How does an antibody grip a surface where charged side chains, greasy patches and exposed backbone lie side by side? Covering a polar group costs it its water, so each needs a suitable partner, while nonpolar patches call for a close fit. This is the problem posed by a site on a cupin type-2 domain-containing protein from Flavihumibacter, and the binder is an antibody Fv. All structures here are computed, and every change in binding comes from a model's assessment of those interfaces, not from measurement.

Target: MLHLNDIPAKEFLPGLFGKMLHGESSTLGVWEIRKGAVIPEHSHVNEQITYITEGELQMTIGGKTTVFGPGNVQVIPPNVPHSGLALTDCRVIDSWTPVREAYR

Starting Fv: VH: QVQLEQSGAEVKKPGSSVKVSCKASGPNVTGFVYSWVRQAPGQGLEWMGRIYPGVGLANYAQKFQGRVTFTADKSTATSYMELRSLKSEDTAVYYCARMIDDLLIIKFDVWGLGTTVTVSS VL: DIVMTQSPLSLPVIPGEPASISCRSSQSLLSGSFEELFDWYLQKPGQSPQLLIYLASKLASGVPDRFSGSGSGTDFTLTISRVEAEDVGVYYCLQANHTPPFTFGGGTKLEIK

This is the structural model for those sequences.
């Protein structure tokens, strides 16, 4: 059993701090995102499930922009372009299947 | 392995349009991002923009905004670049390239052979 | 737009000797805790460009280990430890620092003496 405090955080991009747990088939990411941080448009083969636990994150998914708040969940299918802008400080949980190799 | 097959050379007059095709073959070809890059004679490489064929979303470099349109036909795994209002300085080889755009990795790892477009009066 | 400046413009070499190509960006490419989004490409005579190096220092699949990349921030270098005849062509750097447009350097032509 691991505790989140035992996983070192890493700054993936300016203001985007993440803790990654890699299983055999999937990755769980726990994000702390500072207000104003930009997550550039990108895509990947991994199916992503995004869960907002705190704050407001503006996401553009497949060209459609929506503001996500606490309790919002979203499936991002494989290869769908997406981007983000933190309107406040945010806490976000992501999962990826298969394992998100770029974050190892 | 992914391969990119481009349409043949074109000779065009100023003011006309050209449409270049790029057919992808191999695994998962509609899931990738494709960019268009041109190279004028004796010059370097210039990025024109990209398309996500799976969703039909395209982004263009500002220099080409309003003159270029990228489209895709998923059923044939073919992407298209149409450049309008051609000028002599649009004479170039036009490449399609597969783009990996995975937030922390961006690279063009597969290239078509190029399509020569000549614009002459 | 970020301007990428390569030097030298032309690089004549003797096979078996080392070669070094520089690329400078007009803005820093530093990003968080991860490597810069910076690539090297080779265009051999009559061919399409091919990827050599991505993330400033990582070799693309199938690229010989005599090629290496280094640098950070604004200054980047491609090194060939021992030039072979098949290395002839024009080398281009590319920055892809998140926000389009992505921009190439002007090229360095590597030639055999």
């Amino acid at each position: 059993m691991l505790h989140l405090n035992d996983i070192p955080a890493k700054e993936f991009l300016p203001g985007l701090f993440g803790k990654m747990l890699h299983g055999e088939s999937s990755t769980l990411g726990v994000w702390e995102i500072r207000k104003g941080a930009v997550i550039p448009e990108h895509s990947h083969v991994n199916e992503q499930i995004t869960y907002i636990t705190e704050g407001e994150l503006q996401m553009t998914i497949g060209g459609k922009t929506t503001v996500f708040g606490p309790g919002n969940v979203q499936v991002i299918p494989p290869n769908v372009p997406h981007s983000g802008l933190a309107l406040t400080d945010c806490r976000v949980i992501d999962s990826w299947t298969p394992v998100r190799e770029a974050y190892r | 392995q992914v391969q990119l097959e481009q349409s043949g050379a074109e000779v065009k007059k100023p003011g006309s349009s050209v449409k270049v095709s790029c057919k992808a073959s191999g695994p998962n070809v509609t899931g990738f991002v494709y960019s268009w890059v041109r190279q004028a004679p004796g010059q370097g490489l210039e990025w024109m923009g990209r398309i996500y064929p799976g969703v039909g979303l395209a982004n263009y470099a500002q220099k080409f905004q309003g003159r270029v349109t990228f489209t895709a036909d998923k059923s044939t795994a073919t992407s298209y670049m149409e450049l309008r209002s051609l000028k002599s300085e649009d004479t170039a080889v036009y490449y399609c390239a597969r783009m990996i755009d995975d937030l922390l990795i961006i690279k063009f790892d597969v290239w078509g052979l190029g399509t020569t477009v000549t614009v002459s009066s | 737009d970020i301007v990428m400046t390569q030097s030298p413009l032309s690089l004549p070499v003797i096979p078996g000797e080392p070669a070094s190509i520089s690329c400078r960006s007009s803005q820093s490419l530093l990003s968080g805790s991860f490597e810069e989004l910076f690539d090297w490409y080779l265009q051999k005579p009559g061919q399409s460009p091919q990827l050599l190096i991505y993330l400033a220092s990582k070799l693309a699949s199938g690229v010989p280990d005599r090629f290496s990349g280094s640098g950070s921030g604004t200054d980047f270098t491609l090194t060939i430890s021992r030039v072979e005849a098949e290395d002839v062509g024009v080398y281009y750097c590319l920055q892809a620092n998140h926000t389009p447009p992505f921009t190439f350097g002007g090229g360095t032509k590597l030639e055999i003496k």

Antibody residues carry HC or LC, for heavy or light chain, and are numbered sequentially along each chain. Unprefixed residues belong to the target. Each round edits the template, the best design so far, and is compared with it.

Round 1. LC S33, in CDR-L1, hydrogen-bonds to the backbone of E11, partly through its own backbone. What does LC S33N do?

Prediction: Binding is unchanged, and the template stays. Asparagine keeps those bonds and adds packing against E11. Either small polar residue seems able to serve this strand.

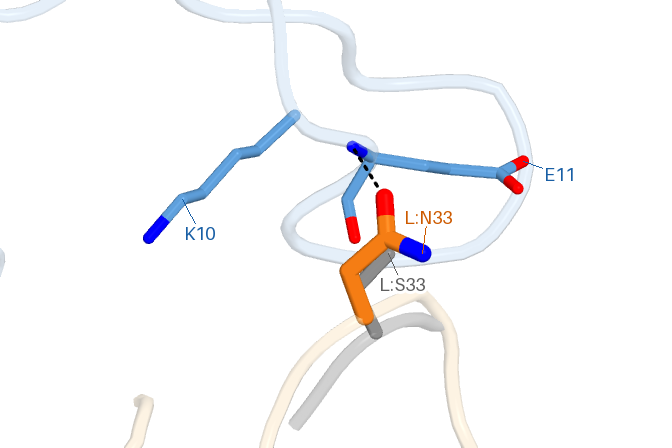
LC S33N beside K10 and E11, with the old side chain gray, the new one orange and target residues blue. Dashes in these pictures mark polar contacts in a single prediction; the discussion ignores those that don't recur across predictions.

Round 2. In CDR-L1, LC F34 rests against F12, while LC F38 makes no lasting target contact. How does LC F34G with LC F38L fare?

Prediction: The pair is far inferior by the score. Neither new residue holds the target, and LC S33 now leans on F12 but loses a hydrogen bond to the E11 backbone. Lost aromatic packing is a plausible cause, though this round cannot separate the edits.

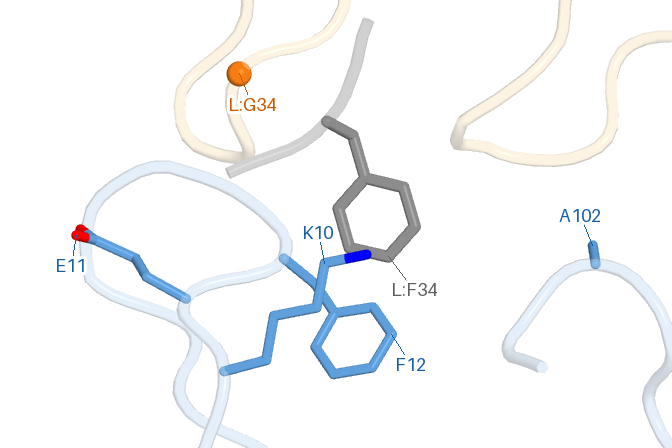
LC F34G with K10, E11, F12 and A102.

Round 3. HC D101, in CDR-H3, forms a backbone-to-backbone hydrogen bond with S43. What follows from HC D101N?

Prediction: The edit is predicted to boost binding, and it enters the template. Asparagine keeps the S43 bond, adds one to the E41 backbone and packs against H42. Its amide can donate a hydrogen bond where a carboxylate cannot, and removing a negative charge near E41 probably helps too.

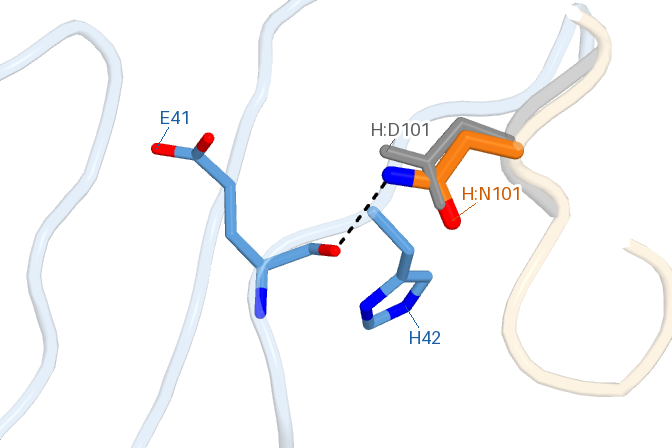
HC D101N with E41 and H42.

Round 4. HC Y52, in CDR-H2, hydrogen-bonds to E41 and lies against E41 and P81. What happens when HC Y52F removes its hydroxyl?

Prediction: The score is about level, so tyrosine stays. Phenylalanine gives up the hydrogen bond but covers E41, S43 and P81, while CDR-H3 loses some contact with P40, H42 and R100. The ring appears to matter more than the hydroxyl.

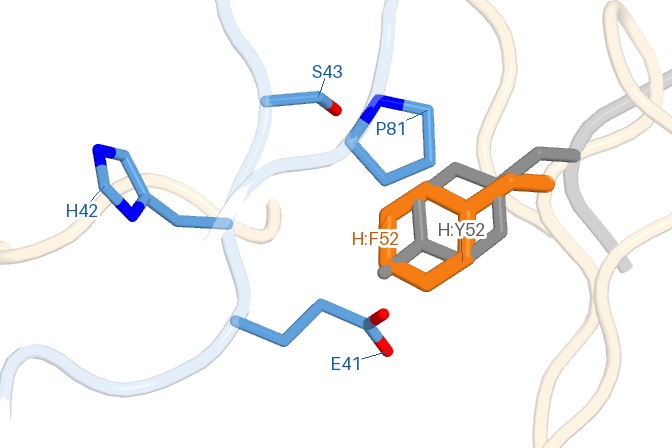
HC Y52F with E41, H42, S43 and P81.

Round 5. HC N101 bonds to the E41 and S43 backbones and touches H42, and LC H98, in CDR-L3, sits against P40. What comes of HC N101H with LC H98E?

Prediction: A much weaker binder is expected. The model cannot place it reliably, so there are no new contacts to read. Histidine may fit poorly where the amide sat, or glutamate may be unwelcome near P40 and the acidic E41.

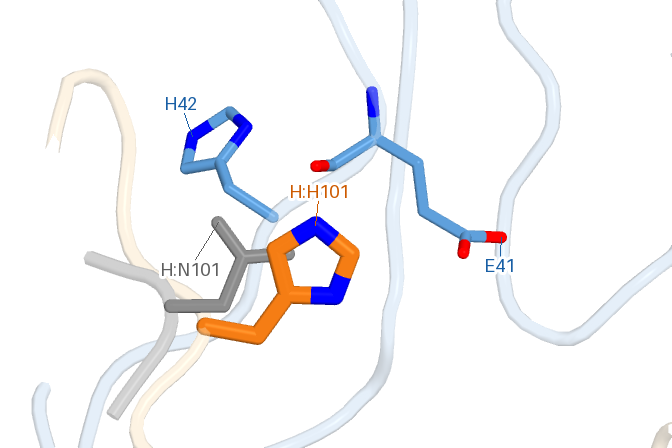
HC N101H with E41 and H42.

Round 6. HC L57, in CDR-H2, contacts G63 and P81, while HC D102, in CDR-H3, holds R100 by a salt bridge and a backbone hydrogen bond. How do HC L57R and HC D102M perform together?

Prediction: Predicted binding is sharply reduced, and the docking is too uncertain to interpret. Methionine cannot form a salt bridge, and arginine brings charge to a nonpolar contact. Either could be responsible.

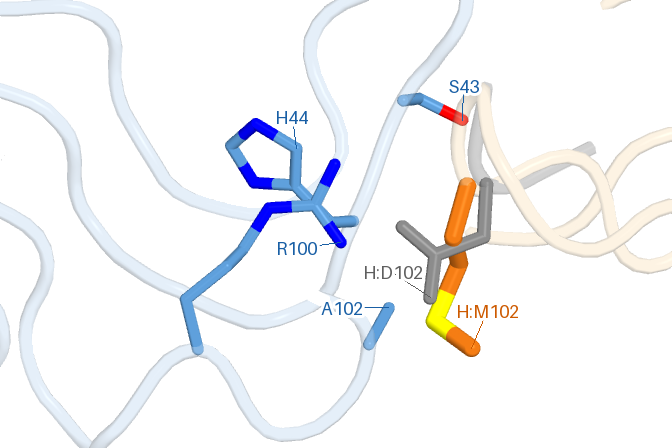
HC D102M with S43, H44, R100 and A102.

Round 7. HC L103, in CDR-H3, nestles among L13, P40, H42 and Y103. What is the effect of HC L103H?

Prediction: It is expected to hurt, and leucine stays. Histidine still touches L13 and H42, and it hydrogen-bonds to H42, Y103 and the P40 backbone. However, HC N101, HC D102 and LC S33 each lose some contact. The new bonds probably fail to repay the cost of burying a polar ring.

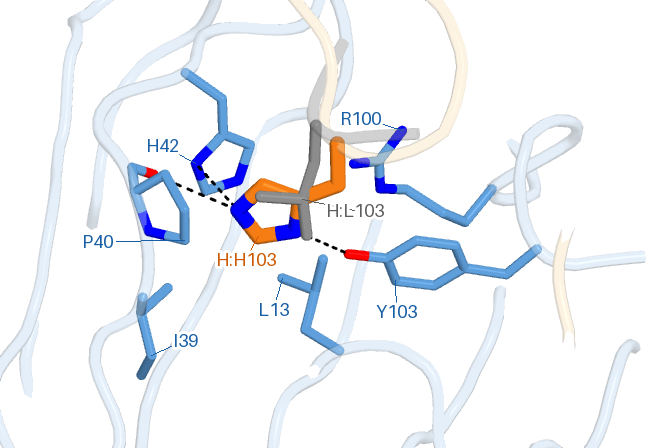
HC L103H with L13, I39, P40, H42, R100 and Y103.

Round 8. HC Y52 engages E41 and P81, and HC L103 meets L13, P40, H42 and Y103. What if both become isoleucine, through HC Y52I and HC L103I?

Prediction: This design is far inferior by the score. HC I103 keeps leucine's partners, but HC I52 reaches only P81. HC V55 gains V80, while HC N101 lets go of E41 and H42, and HC L57 of G63. The contacts cast suspicion on the missing ring, although neither edit is tested alone.

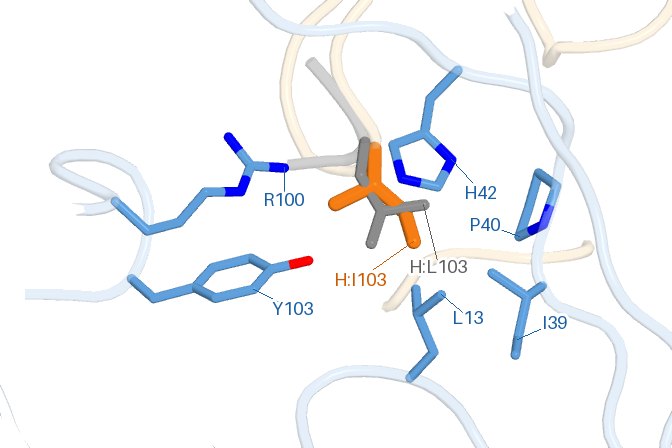
HC L103I with L13, I39, P40, H42, R100 and Y103.

Round 9. HC L103Q puts a flexible, neutral amide in place of the leucine among L13, P40, H42 and Y103. How does it compare?

Prediction: Glutamine is predicted to diminish binding. It retains L13 and H42, loses P40 and exchanges packing on Y103 for a hydrogen bond. As with histidine, a polar group seems a poor substitute for hydrocarbon in this pocket.

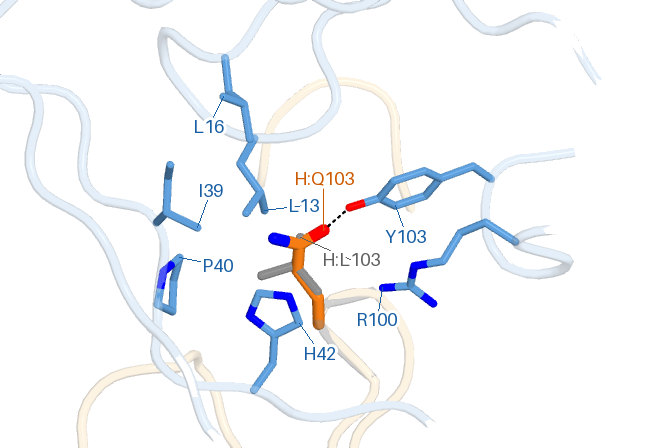
HC L103Q with L13, L16, I39, P40, H42, R100 and Y103.

Round 10. In the current template, LC F34 lies against both K10 and F12. What does LC F34G do alone?

Prediction: A weaker binder is expected. Glycine makes no lasting contact, and LC S33 again meets F12 while losing a bond to the E11 backbone. HC L57 gains G62, and HC D102 loses its backbone bond to R100. The ring probably both covers F12 and steadies its own loop. The drop is smaller than in round 2, but the templates differ, so LC F38L cannot be firmly blamed for the gap.

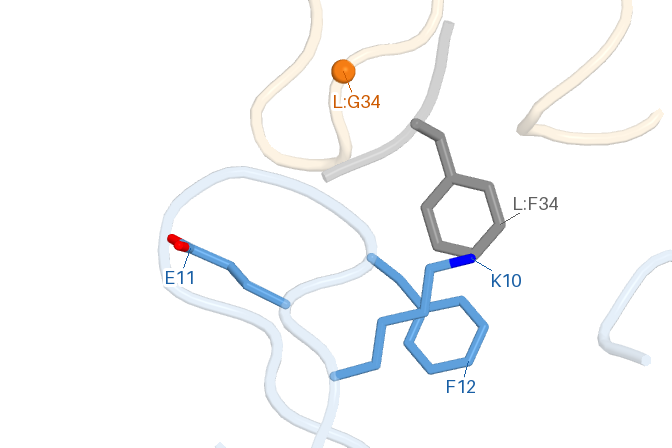
LC F34G with K10, E11 and F12.

Round 11. HC L103 occupies the pocket of L13, P40, H42 and Y103, and LC S31, in CDR-L1, just grazes F12 and L13. What results from HC L103E with LC S31G?

Prediction: Predicted binding is reduced. Glutamate touches L13 and H42, forms a salt bridge with R100 and hydrogen-bonds to Y103, while the glycine has no steady partner. HC L104 shifts from F12 to L13, and LC F34 loses K10. A cost for burying charge would fit the other polar replacements, but the light-chain edit may contribute.

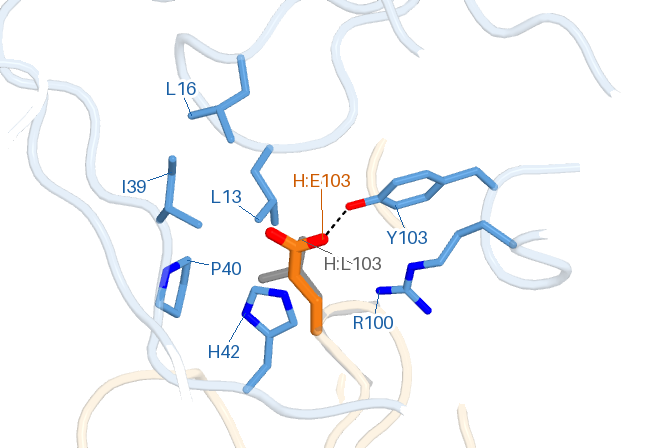
HC L103E with L13, L16, I39, P40, H42, R100 and Y103.

Round 12. HC Y52 bonds to E41 and covers E41 and P81, while HC N59, also in CDR-H2, only brushes E41. How does HC Y52D with HC N59S turn out?

Prediction: The pair is expected to hurt badly. Aspartate keeps only P81, and serine makes no lasting contact. HC L57 also loses G63, and HC D102 its backbone bond to R100. Removing the ring and placing an acid near E41 are likely costs, though the serine's share is unknown.

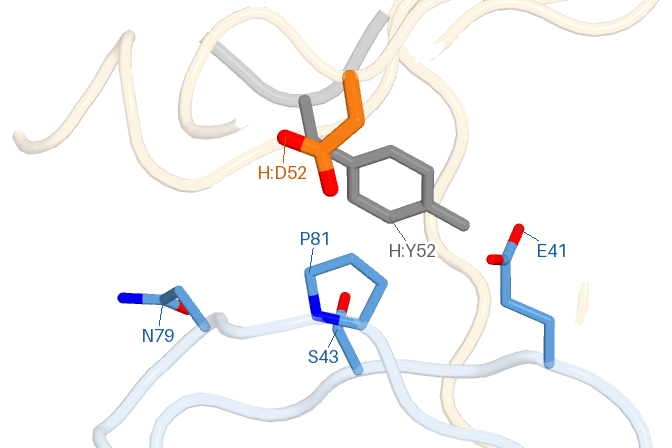
HC Y52D with E41, S43, N79 and P81.

Round 13. HC M99, at the base of CDR-H3, has no steady target contact. What does HC M99L change?

Prediction: Binding is essentially unchanged, and methionine stays. Leucine also remains clear of the target, and a similar nonpolar side chain presumably supports the loop about as well.

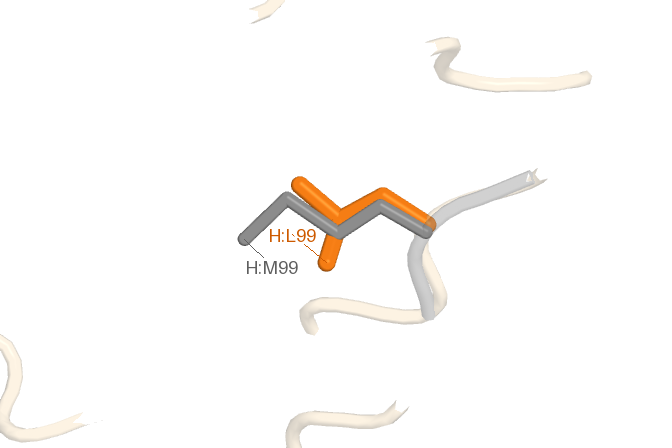
HC M99L, with no target residue close enough to draw.

Round 14. Neither HC T30, in CDR-H1, nor HC G54, in CDR-H2, maintains contact with the target. What is the outcome of HC T30N with HC G54A?

Prediction: Predicted binding is improved, and both edits join the template. Alanine grazes N79, while asparagine stays off the target. So faint a contact hardly explains the gain. Loop shape may be involved, and neither edit can be credited alone.

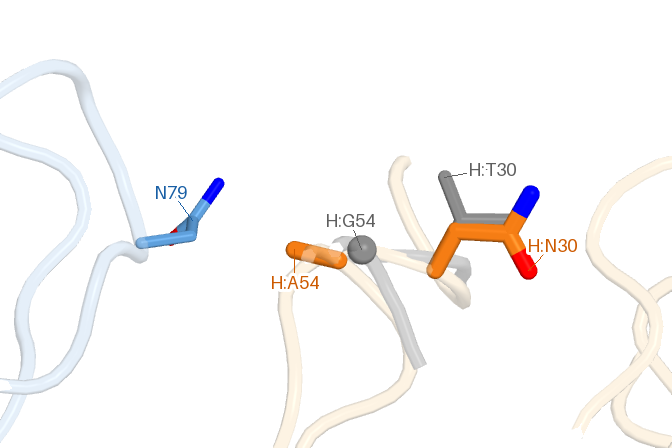
HC G54A and HC T30N, with N79.

Round 15. HC F32, in CDR-H1, and LC A56, in CDR-L2, both lack lasting target contacts. How does the design respond to HC F32G with LC A56G?

Prediction: It is superior by the score, and both edits are carried forward. Neither glycine engages the target. Elsewhere, HC L57 picks up P81 and HC N101 loses its packing on H42. The loops may settle differently, but the contacts leave the gain unexplained.

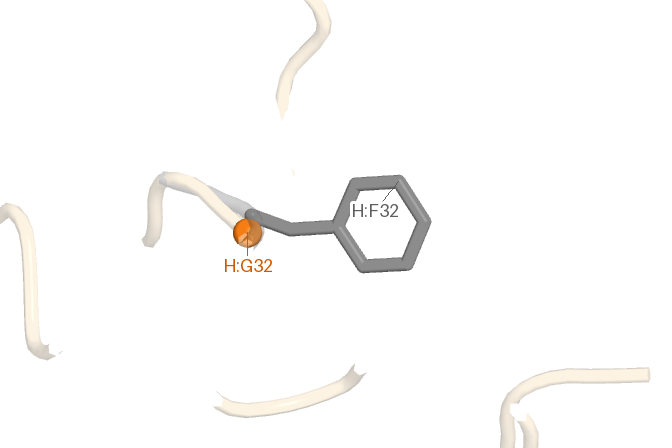
HC F32G, with no target residue near enough to show.

Round 16. HC L57 rests on G63 and P81. What happens when HC L57I moves the branch in its side chain?

Prediction: No clear change in binding emerges, so leucine stays. Isoleucine contacts G62 instead, suggesting that this edge of the site accepts more than one nonpolar fit.

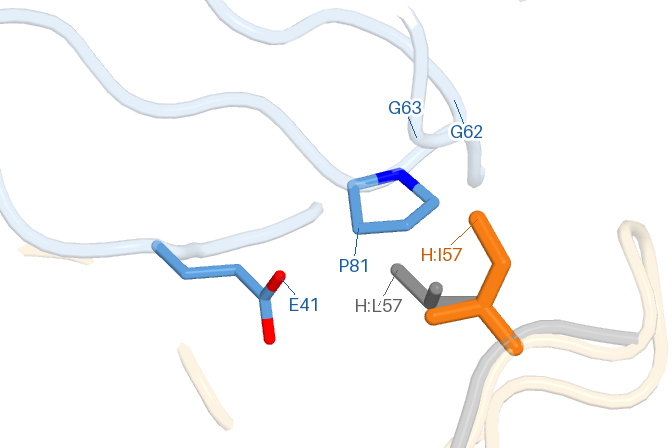
HC L57I with E41, G62, G63 and P81.

Round 17. HC G31, in CDR-H1, lightly touches N79, and LC G32, in CDR-L1, skims E11, F12, L13 and P14. What do HC G31T and LC G32I do together?

Prediction: They are predicted to diminish binding greatly, and the template stands. Threonine packs against V45, HC A54 against N79 and HC N101 against H42. However, isoleucine only brushes L13, LC S33 loses its hydrogen bonds to E11, and HC L57 leaves P81. The bulky isoleucine may push CDR-L1 off the strand, though the edits are not separated.

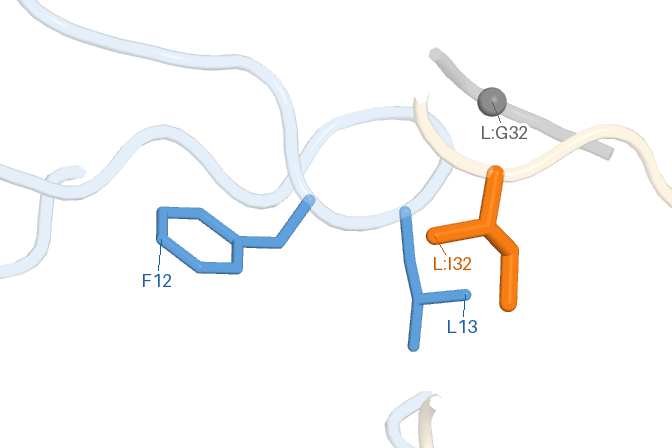
LC G32I with F12 and L13, the old binder laid onto the new pose.

The best design overall comes from round 15 and carries HC T30N, HC F32G, HC G54A, HC D101N and LC A56G. It is far superior to the start by the score, and its interface is modelled with confidence.

Final Fv: VH: QVQLEQSGAEVKKPGSSVKVSCKASGPNVNGGVYSWVRQAPGQGLEWMGRIYPAVGLANYAQKFQGRVTFTADKSTATSYMELRSLKSEDTAVYYCARMINDLLIIKFDVWGLGTTVTVSS VL: DIVMTQSPLSLPVIPGEPASISCRSSQSLLSGSFEELFDWYLQKPGQSPQLLIYLGSKLASGVPDRFSGSGSGTDFTLTISRVEAEDVGVYYCLQANHTPPFTFGGGTKLEIK

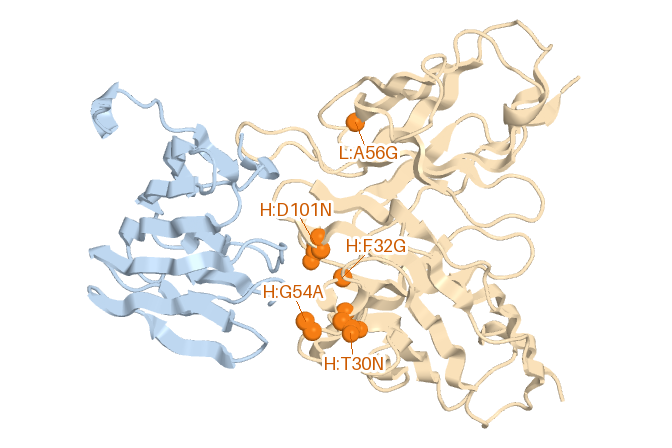
The whole final complex, with the target pale blue, the binder pale orange and side chains that differ from the start as orange spheres.

The predictions favor a binder that pairs with the target's exposed backbone and covers its nonpolar patches. At the center, they prefer a neutral amide at HC 101, bonding along E41 and S43, and leucine at HC 103, against L13, H42 and Y103. HC 52 appears to need an aromatic ring over E41 and P81, with the hydroxyl optional, and HC 57 accepts leucine or isoleucine. On the light chain, they favor phenylalanine at LC 34 against K10 and F12, and serine or asparagine at LC 33 along E11.

The best design also keeps salt bridges from HC R50 to E41 and from HC D102 to R100, along with packing by HC V55 on V80 and P81, HC L104 on F12 and Y103, and LC H98 on P40. None of these is tested alone. Its small residues at HC 32, HC 54 and LC 56, and its asparagine at HC 30, are favored only as parts of paired edits.

The predictions argue against an acid at HC 101, polar side chains at HC 103 and stripping the ring from LC 34. Less certainly, because the evidence comes from pairs, they discourage losing the ring at HC 52, losing the acid at HC 102 or adding bulk at LC 32. On this target, extra hydrogen bonds are not expected to help when they replace well-fitted nonpolar packing.